A helical minibinder for an SCP2 domain

The target was an SCP2 domain-containing protein from the tunicate Oikopleura dioica, possibly a single domain of it. Its site combined hydrophobic side chains on helices with a neighbouring strand and several lysines.

Target sequence: MLRLTALARPVARAVTIRPLSVSVKNLLGSDAVFAKMENRIDAAAVAKVKGVFRFDIQEKKKTVKTWTADLKNGDGSLVEGEGTKPDVTIIVSDEDFVKLAAGELDAQKAFFSGKLKVKGNIMLSQKLGAILKN

Starting binder: DDEEKREVIEEVKARFPGSSSAKNYLVSLFVKFLKSDSGDILDRMERFIENIRDFLEFNEDELSEEDAEDIEEFIRVLERFVKRYRQ

The predicted pose of the binder on its target:
């Protein structure tokens, strides 16, 4: 009994997904949060958020990494560094950003206590919890 | 202490009745977290004032004159409370 399975190649090439541009200097707890965020960015997220978020991740009050989540244009995108002109910029320490994503720190309480700073459309910053939710 | 919190919250609500502006969002945030958080009320108010001032500075060119003036008035009310209770 013959089966024509000789041409059964993997449907997709086996692509090992590695975080691009990862270096020892750039291994931050927030990197994992942004990797998860990238997987959730699509046209539905764009329709829900309708804004461009820049994140300035700090250590000791100095920005050590920047991310841009464009949830306004197309199907959305996430890039490390400067991207689309932001509607709102969130400035927060790496440690506190990880806590925000874990639900251990409330974004509005973080702003109230000075752990999180906002530049631009503060009304849009209310959607930060939706962006960080798993 | 609890009477101080109540007095501040009541005056803020009376002077800044709600709508959907940047100032009203900041006011609602203040009321929510002053009620629910512990710690020295004056230290927390001073930190909040400082953060709002940073927001105004960051947004100097992007805020409408109306929004900036409304937020500055909110700051002045909070500063008056801090001054009153530190005396």
């Amino acid at each position: 009994m013959l089966r024509l399975t000789a041409l059964a190649r993997p449907v997709a090439r086996a692509v090992t997904i590695r975080p691009l541009s990862v270096s020892v200097k750039n291994l931050l707890g927030s990197d994992a949060v942004f990797a998860k965020m990238e997987n959730r960015i699509d046209a539905a997220a764009v329709a829900k958020v309708k804004g461009v978020f820049r994140f300035d991740i700090q250590e000791k009050k100095k920005t050590v990494k920047t991310w841009t989540a464009d949830l306004k244009n197309g199907d959305g995108s996430l890039v490390e560094g400067e991207g689309t002109k932001p509607d709102v910029t969130i400035i927060v320490s790496d440690e506190d950003f990880v806590k925000l994503a874990a639900g251990e720190l409330d974004a509005q309480k973080a702003f109230f206590s000075g752990k999180l700073k906002v530049k631009g459309n503060i009304m849009l910053s209310q959607k930060l919890g939706a962006i960080l939710k798993n | 202490d609890d009477e101080e919190k109540r007095e501040v919250i009541e005056e803020v609500k009376a002077r800044f009745p709600g709508s959907s502006s940047a100032k009203n969002y900041l006011v609602s945030l203040f009321v929510k977290f002053l009620k629910s958080d512990s710690g020295d009320i004056l230290d927390r108010m001073e930190r909040f004032i400082e953060n709002i001032r940073d927001f105004l500075e960051f947004n100097e060119d992007e805020l409408s004159e109306e929004d900036a003036e409304d937020i500055e008035e909110f700051i002045r009310v909070l500063e008056r409370f801090v001054k009153r209770y530190r005396q």

All structures and outcomes described here were computed predictions, with no experimental check. The binder had 87 residues and carried every edit; residues numbered 91 or higher below belong to the target, and all others to the binder.

At the start, the binder's second helix lay against target Gln108, Phe111, Phe112 and Ile122. Its third helix shared the two phenylalanines and reached the strand from Lys117 to Lys119. Each design was made from, and compared with, the best so far, called the parent sequence.

The first design combined D54E, F55L and E62I. In the third helix, Asp54 had formed a salt bridge with Lys117 and Phe55 had rested on Val118 and Ile122, while loop residue Glu62 had grazed Gly120. Predicted binding moved sharply downward. No reliable placement emerged, so the loss of aromatic packing was only one possible cause.

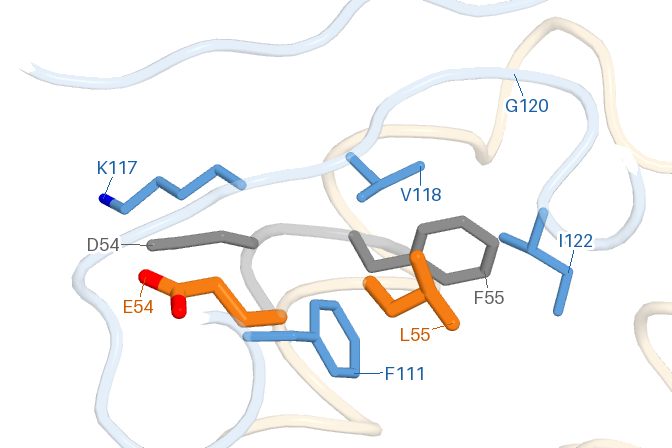
F55L and D54E near target Phe111, Lys117, Val118 and Ile122, with old side chains gray, new ones orange and target residues blue. Here and below, any dashes link polar atoms that lie close in one sampled model; the text goes by what most predictions agree on, which may be fewer bonds.

Y25F, L26F and L34D altered the second helix. Tyr25 had hydrogen-bonded to Gln108 and touched Ile122, Met123 and Gln126; Leu26 had met Phe111 and Ile122; Leu34 had brushed Phe112. For this variant, the interface was predicted to bind worse. Its position on the target was uncertain, and a missing hydroxyl, extra bulk or a new charge could each have contributed.

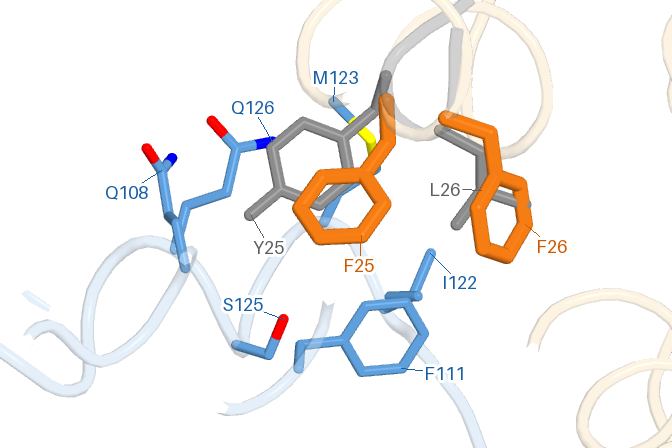
Y25F and L26F beside target Gln108, Phe111, Ile122 and Met123.

S20I, F30W and D37W enlarged three side chains. Loop residue Ser20 had lacked a steady partner, Phe30 in the second helix had skimmed Phe112, and loop residue Asp37 had paired with Lys109. The binder's modelled hold was far weaker, with no dependable arrangement. The lost salt bridge or crowding by the tryptophans may have been responsible.

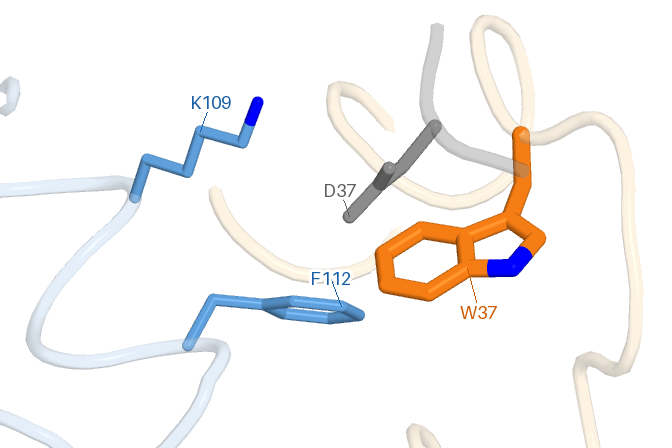
D37W with target Lys109 and Phe112.

F33M and N59L involved both contacting helices. Phe33 had lain against Gln108, Lys109 and Phe112, while Asn59 had touched Lys119 and hydrogen-bonded to the Gly120 backbone. With these edits, the binder was predicted to hold the target much less firmly and could not be placed with confidence. Leucine's side chain cannot form hydrogen bonds, which offered one plausible reason.

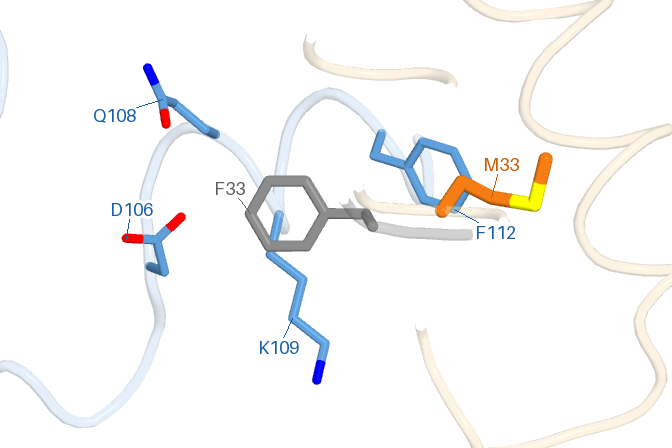
F33M, laid onto the earlier design's pose, near target Gln108, Lys109 and Phe112.

I9V, L29I and N51R put one edit in each helix. Ile9 had made no lasting target contact, Leu29 had touched Gln108 and Phe111, and Asn51 had met Gly114 and hydrogen-bonded to the Phe111 backbone. The computed outcome was an improvement, and this design became the parent sequence. Ile29 now met Gln108 and Phe112, and Arg51 lay on Phe112. Elsewhere Phe55 gained Phe111, Phe58 gained Val118, and Asn59 bonded to the Val118 backbone, while the Asp54 salt bridge and some packing by Arg44 and Phe48 disappeared. A closer fit along the strand may have outweighed those losses, though no single edit could be credited.

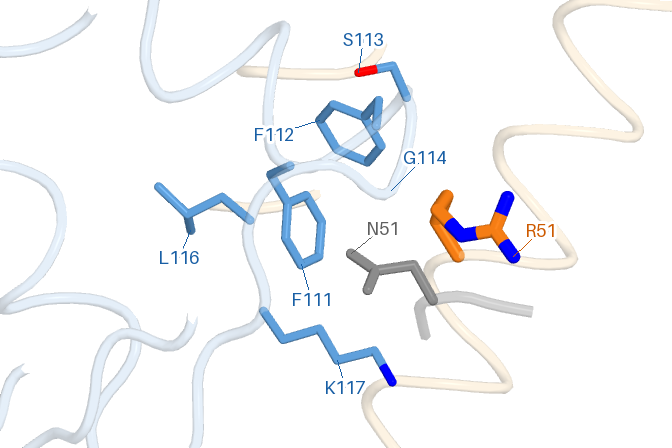
N51R among target Phe111, Phe112, Gly114 and Lys117.

Y25R and L26I replaced a tyrosine that now rested on Ile122 and Gln126, and a leucine that rested on Phe111. The predicted change in binding was a large decrease, leaving no trustworthy geometry. Arginine may have substituted poorly for a ring on this partly hydrophobic surface, or isoleucine's branching may have disturbed the packing.

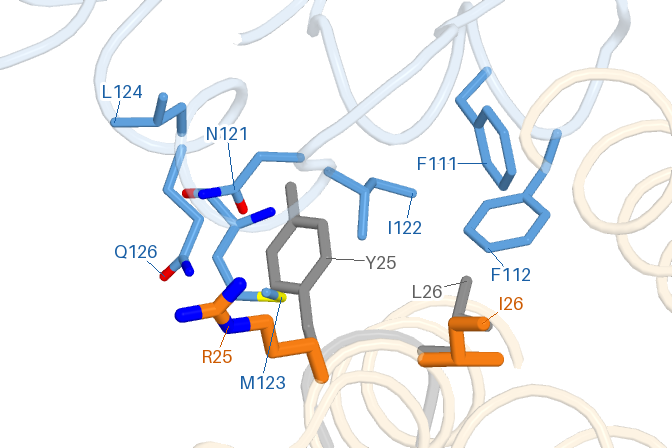
Y25R and L26I, overlaid on the earlier design's pose, near target Phe111, Ile122 and Gln126.

Y25F was next paired with K32G, also in the second helix. Tyr25 had contacted Ile122 and Gln126, and Lys32 had hydrogen-bonded to Gln108. Expected binding went steeply downward, and the placement was unresolved. Glycine removes that bonding group and tends to destabilize helices, although the tyrosine hydroxyl may also have mattered.

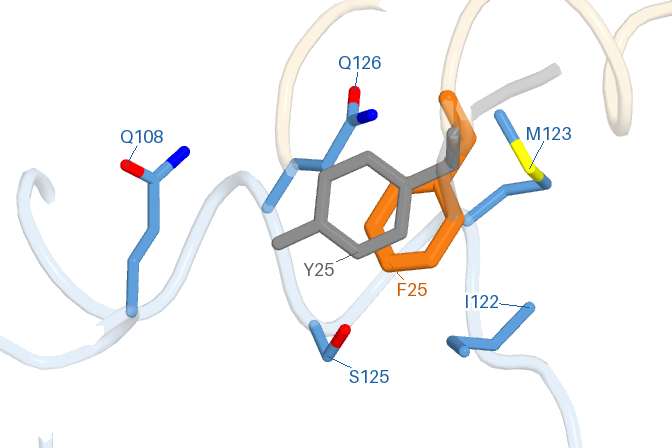
Y25F facing target Gln108, Ile122, Met123 and Gln126.

Y25H, F48M and F58L exchanged three aromatic residues. Tyr25 had touched Ile122 and Gln126; in the third helix, Phe48 had met Phe112 and Phe58 had covered Ile91, Lys117, Val118 and Lys119. For this variant, the modelled interface bound worse. His25 kept the packing and added Met123 and a bond to the Ile122 backbone, and Met48 retained Phe112, but Leu58 reached only Lys119. The Lys32 bond to Gln108 and a salt bridge from Asp61 to Lys119 also vanished. Reduced coverage of the strand seemed the likeliest cause.

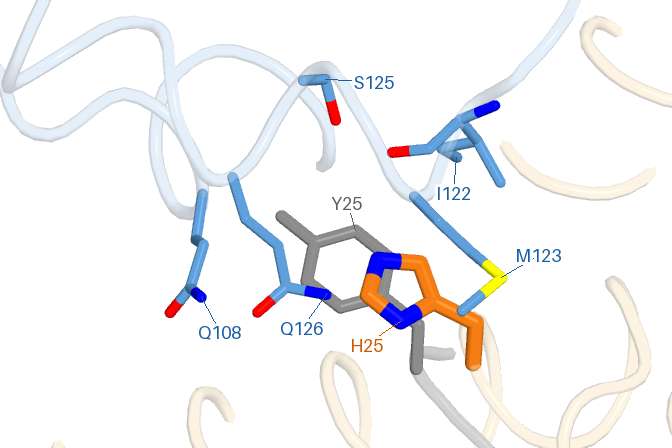
Y25H beside target Gln108, Ile122, Met123 and Gln126.

F55R and E62A replaced a ring lying on Phe111 and Ile122 and a loop residue touching Lys119 and Gly120. In this variant, the predicted hold was much weaker, and no convincing complex formed. Placing a charge between hydrophobic side chains was probably costly, though the shortened residue 62 could have contributed.

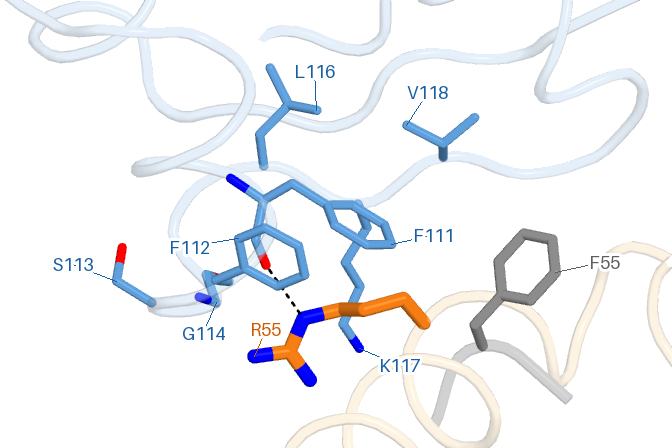
F55R near target Phe111, Phe112, Lys117 and Val118.

K23A and F33E changed two second-helix residues, neither of which had steady target contact in the parent sequence. With them, the binder was predicted to hold the target more firmly, and both were carried forward. Ala23 still had no steady partner, but Glu33 lay against Lys109 and Phe112 and formed a salt bridge with the lysine, despite the nearby negative charge of Asp106. Arg44 also regained Phe112. Renewed contact here plausibly helped, as might alanine's preference for helices.

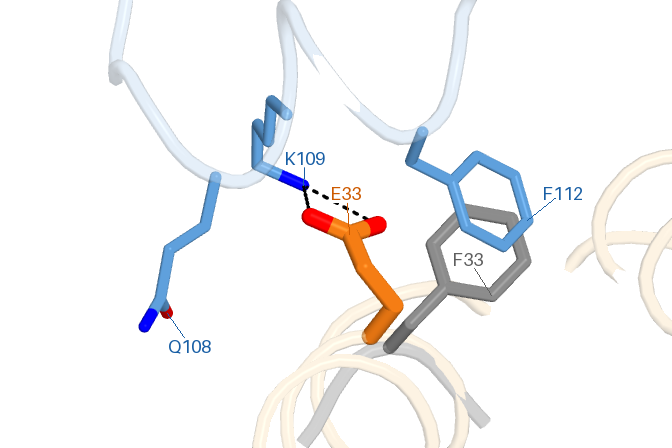
F33E with target Gln108, Lys109 and Phe112.

E33L and S36D replaced that glutamate, paired with Lys109, and a loop serine that had only grazed the same lysine. The computed outcome was essentially no change, so the parent sequence stayed. Leu33 kept the packing against Lys109 and Phe112, while Asp36 found no regular partner. The salt bridge therefore appeared dispensable when packing remained.

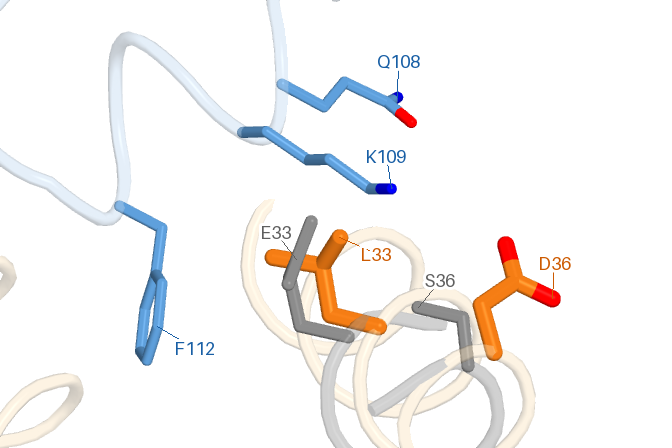
E33L and S36D near target Gln108, Lys109 and Phe112.

E33M and E62H removed two glutamates, one against Lys109 and Phe112 and the other against Lys119. The predicted change in binding was negligible, and neither edit was kept. Met33 touched both former partners, and His62 met Lys119 and Gly120. Again, a flexible nonpolar chain seemed able to stand in for Glu33.

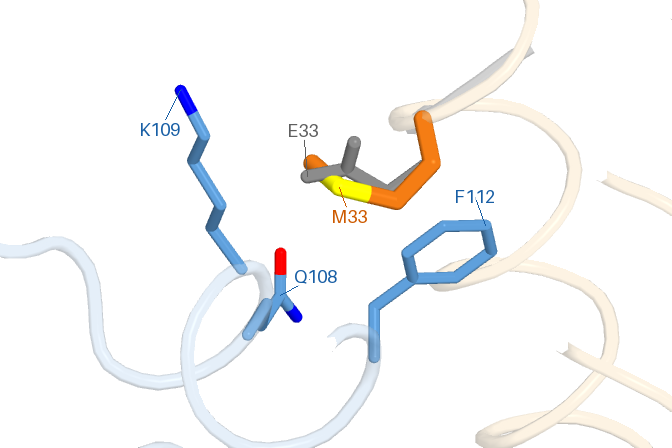
E33M alongside target Gln108, Lys109 and Phe112.

A22Q and K32R lay toward opposite ends of the second helix. Ala22 had scarcely reached Ile122 and Met123, and Lys32 had hydrogen-bonded to Gln108. Predicted binding moved upward, making this design the parent sequence. Gln22 packed against Ile122 and bonded to its backbone. Arg32 kept the Gln108 bond, packed against that residue and added a salt bridge to Asp106, while Arg51 gained Gly114. Both longer side chains apparently reached new polar partners, but their contributions could not be separated.

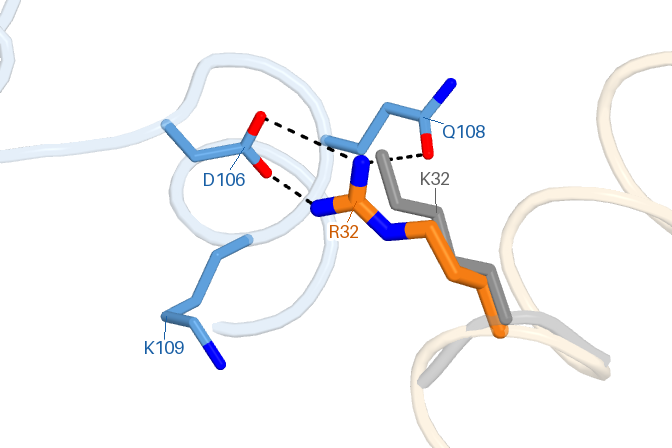
K32R with target Asp106, Gln108 and Lys109.

Y25E, E33N and R51Y followed. Tyr25 had bonded to Gln108 and covered Ile122, Met123 and Gln126; Glu33 had engaged Lys109 and Phe112; Arg51 had lain across Phe111, Phe112 and Gly114. For this variant, the interface was expected to bind far worse. Glu25 kept only Ile122 and Met123, Asn33 made only glancing contact, and Arg32 lost its salt bridge. These losses seemingly outweighed the gains, which included bonds from Tyr51 to the Ser113 backbone and from Gln22 to the Gly120 backbone.

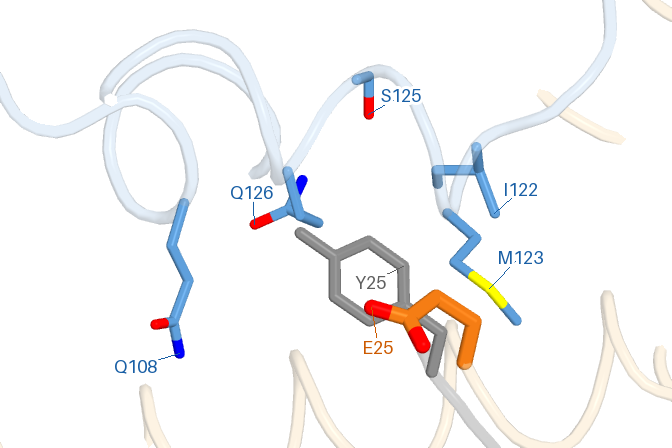
Y25E near target Gln108, Ile122, Met123 and Gln126.

S21L and R32F changed a second-helix serine touching Met123 and the arginine linking Asp106 and Gln108. The binder's modelled hold was weaker. Leu21 still met Met123, but Phe32 hardly reached either partner, and Tyr25 lost its bond to Gln108. The loss of this polar network, which a phenyl ring cannot supply, was the likely reason.

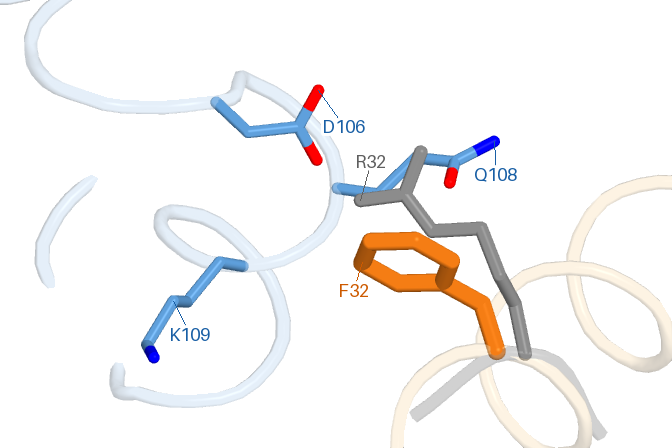
R32F beside target Asp106, Gln108 and Lys109.

Q22L and E33Y replaced the glutamine bonded to the Ile122 backbone and the glutamate lying against Lys109 and Phe112. With these edits, the binder was predicted to hold the target far less firmly. Leu22 merely brushed Ile122 and Met123, and Tyr33 retained only Phe112. Although Ile52 gained Phe111, Leu26 lost it, and the Tyr25 hydrogen bond and Arg32 salt bridge disappeared, suggesting that the second helix sat less well.

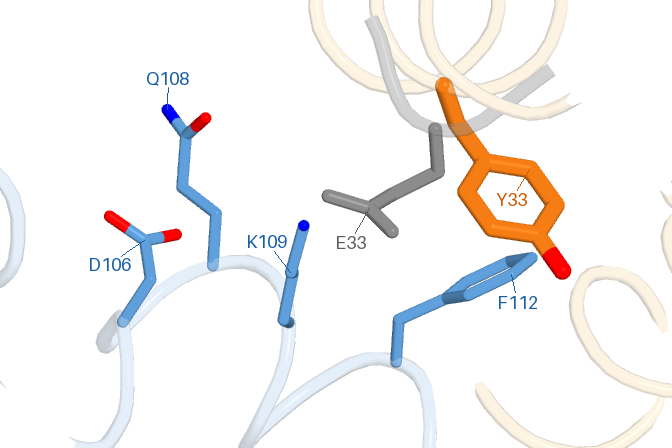
E33Y among target Asp106, Gln108, Lys109 and Phe112.

The best design overall thus carried I9V, A22Q, K23A, L29I, K32R, F33E and N51R. It was predicted to bind far better than the starting binder, with a confidently modelled interface.

Final binder: DDEEKREVVEEVKARFPGSSSQANYLVSIFVRELKSDSGDILDRMERFIERIRDFLEFNEDELSEEDAEDIEEFIRVLERFVKRYRQ

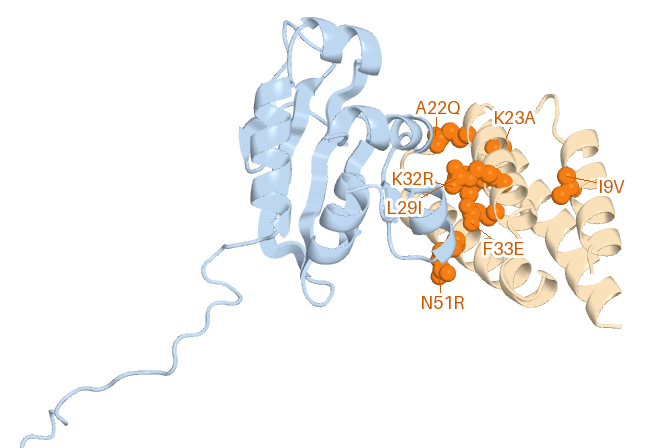
The whole final complex, with the target pale blue, the binder pale orange and side chains that differ from the start as orange spheres.

The predictions favored a hydrophobic centre, with binder Leu26, Ile29, Phe48, Phe55 and the long chain of Arg51 covering target Phe111, Phe112 and Ile122. Aromatic rings flanked it, Tyr25 against Ile122, Met123 and Gln126, and Phe58 across the strand. At the rim they favored polar side chains able to reach specific partners: Gln22 for the Ile122 backbone, Arg32 for Asp106 and Gln108, and Asn59 for the Val118 and Gly120 backbones. Position 33 accepted glutamate, leucine or methionine, each touching both Lys109 and Phe112.

The predictions disfavored designs that replaced Tyr25, removed the ring at 55 or 58, put nonpolar residues at 32 or 59 or leucine at 22, or placed asparagine or tyrosine at 33. Because edits always came in groups, these preferences remained inferences, but together they pointed to keeping the central packing intact while extending hydrogen bonds and salt bridges around its edge.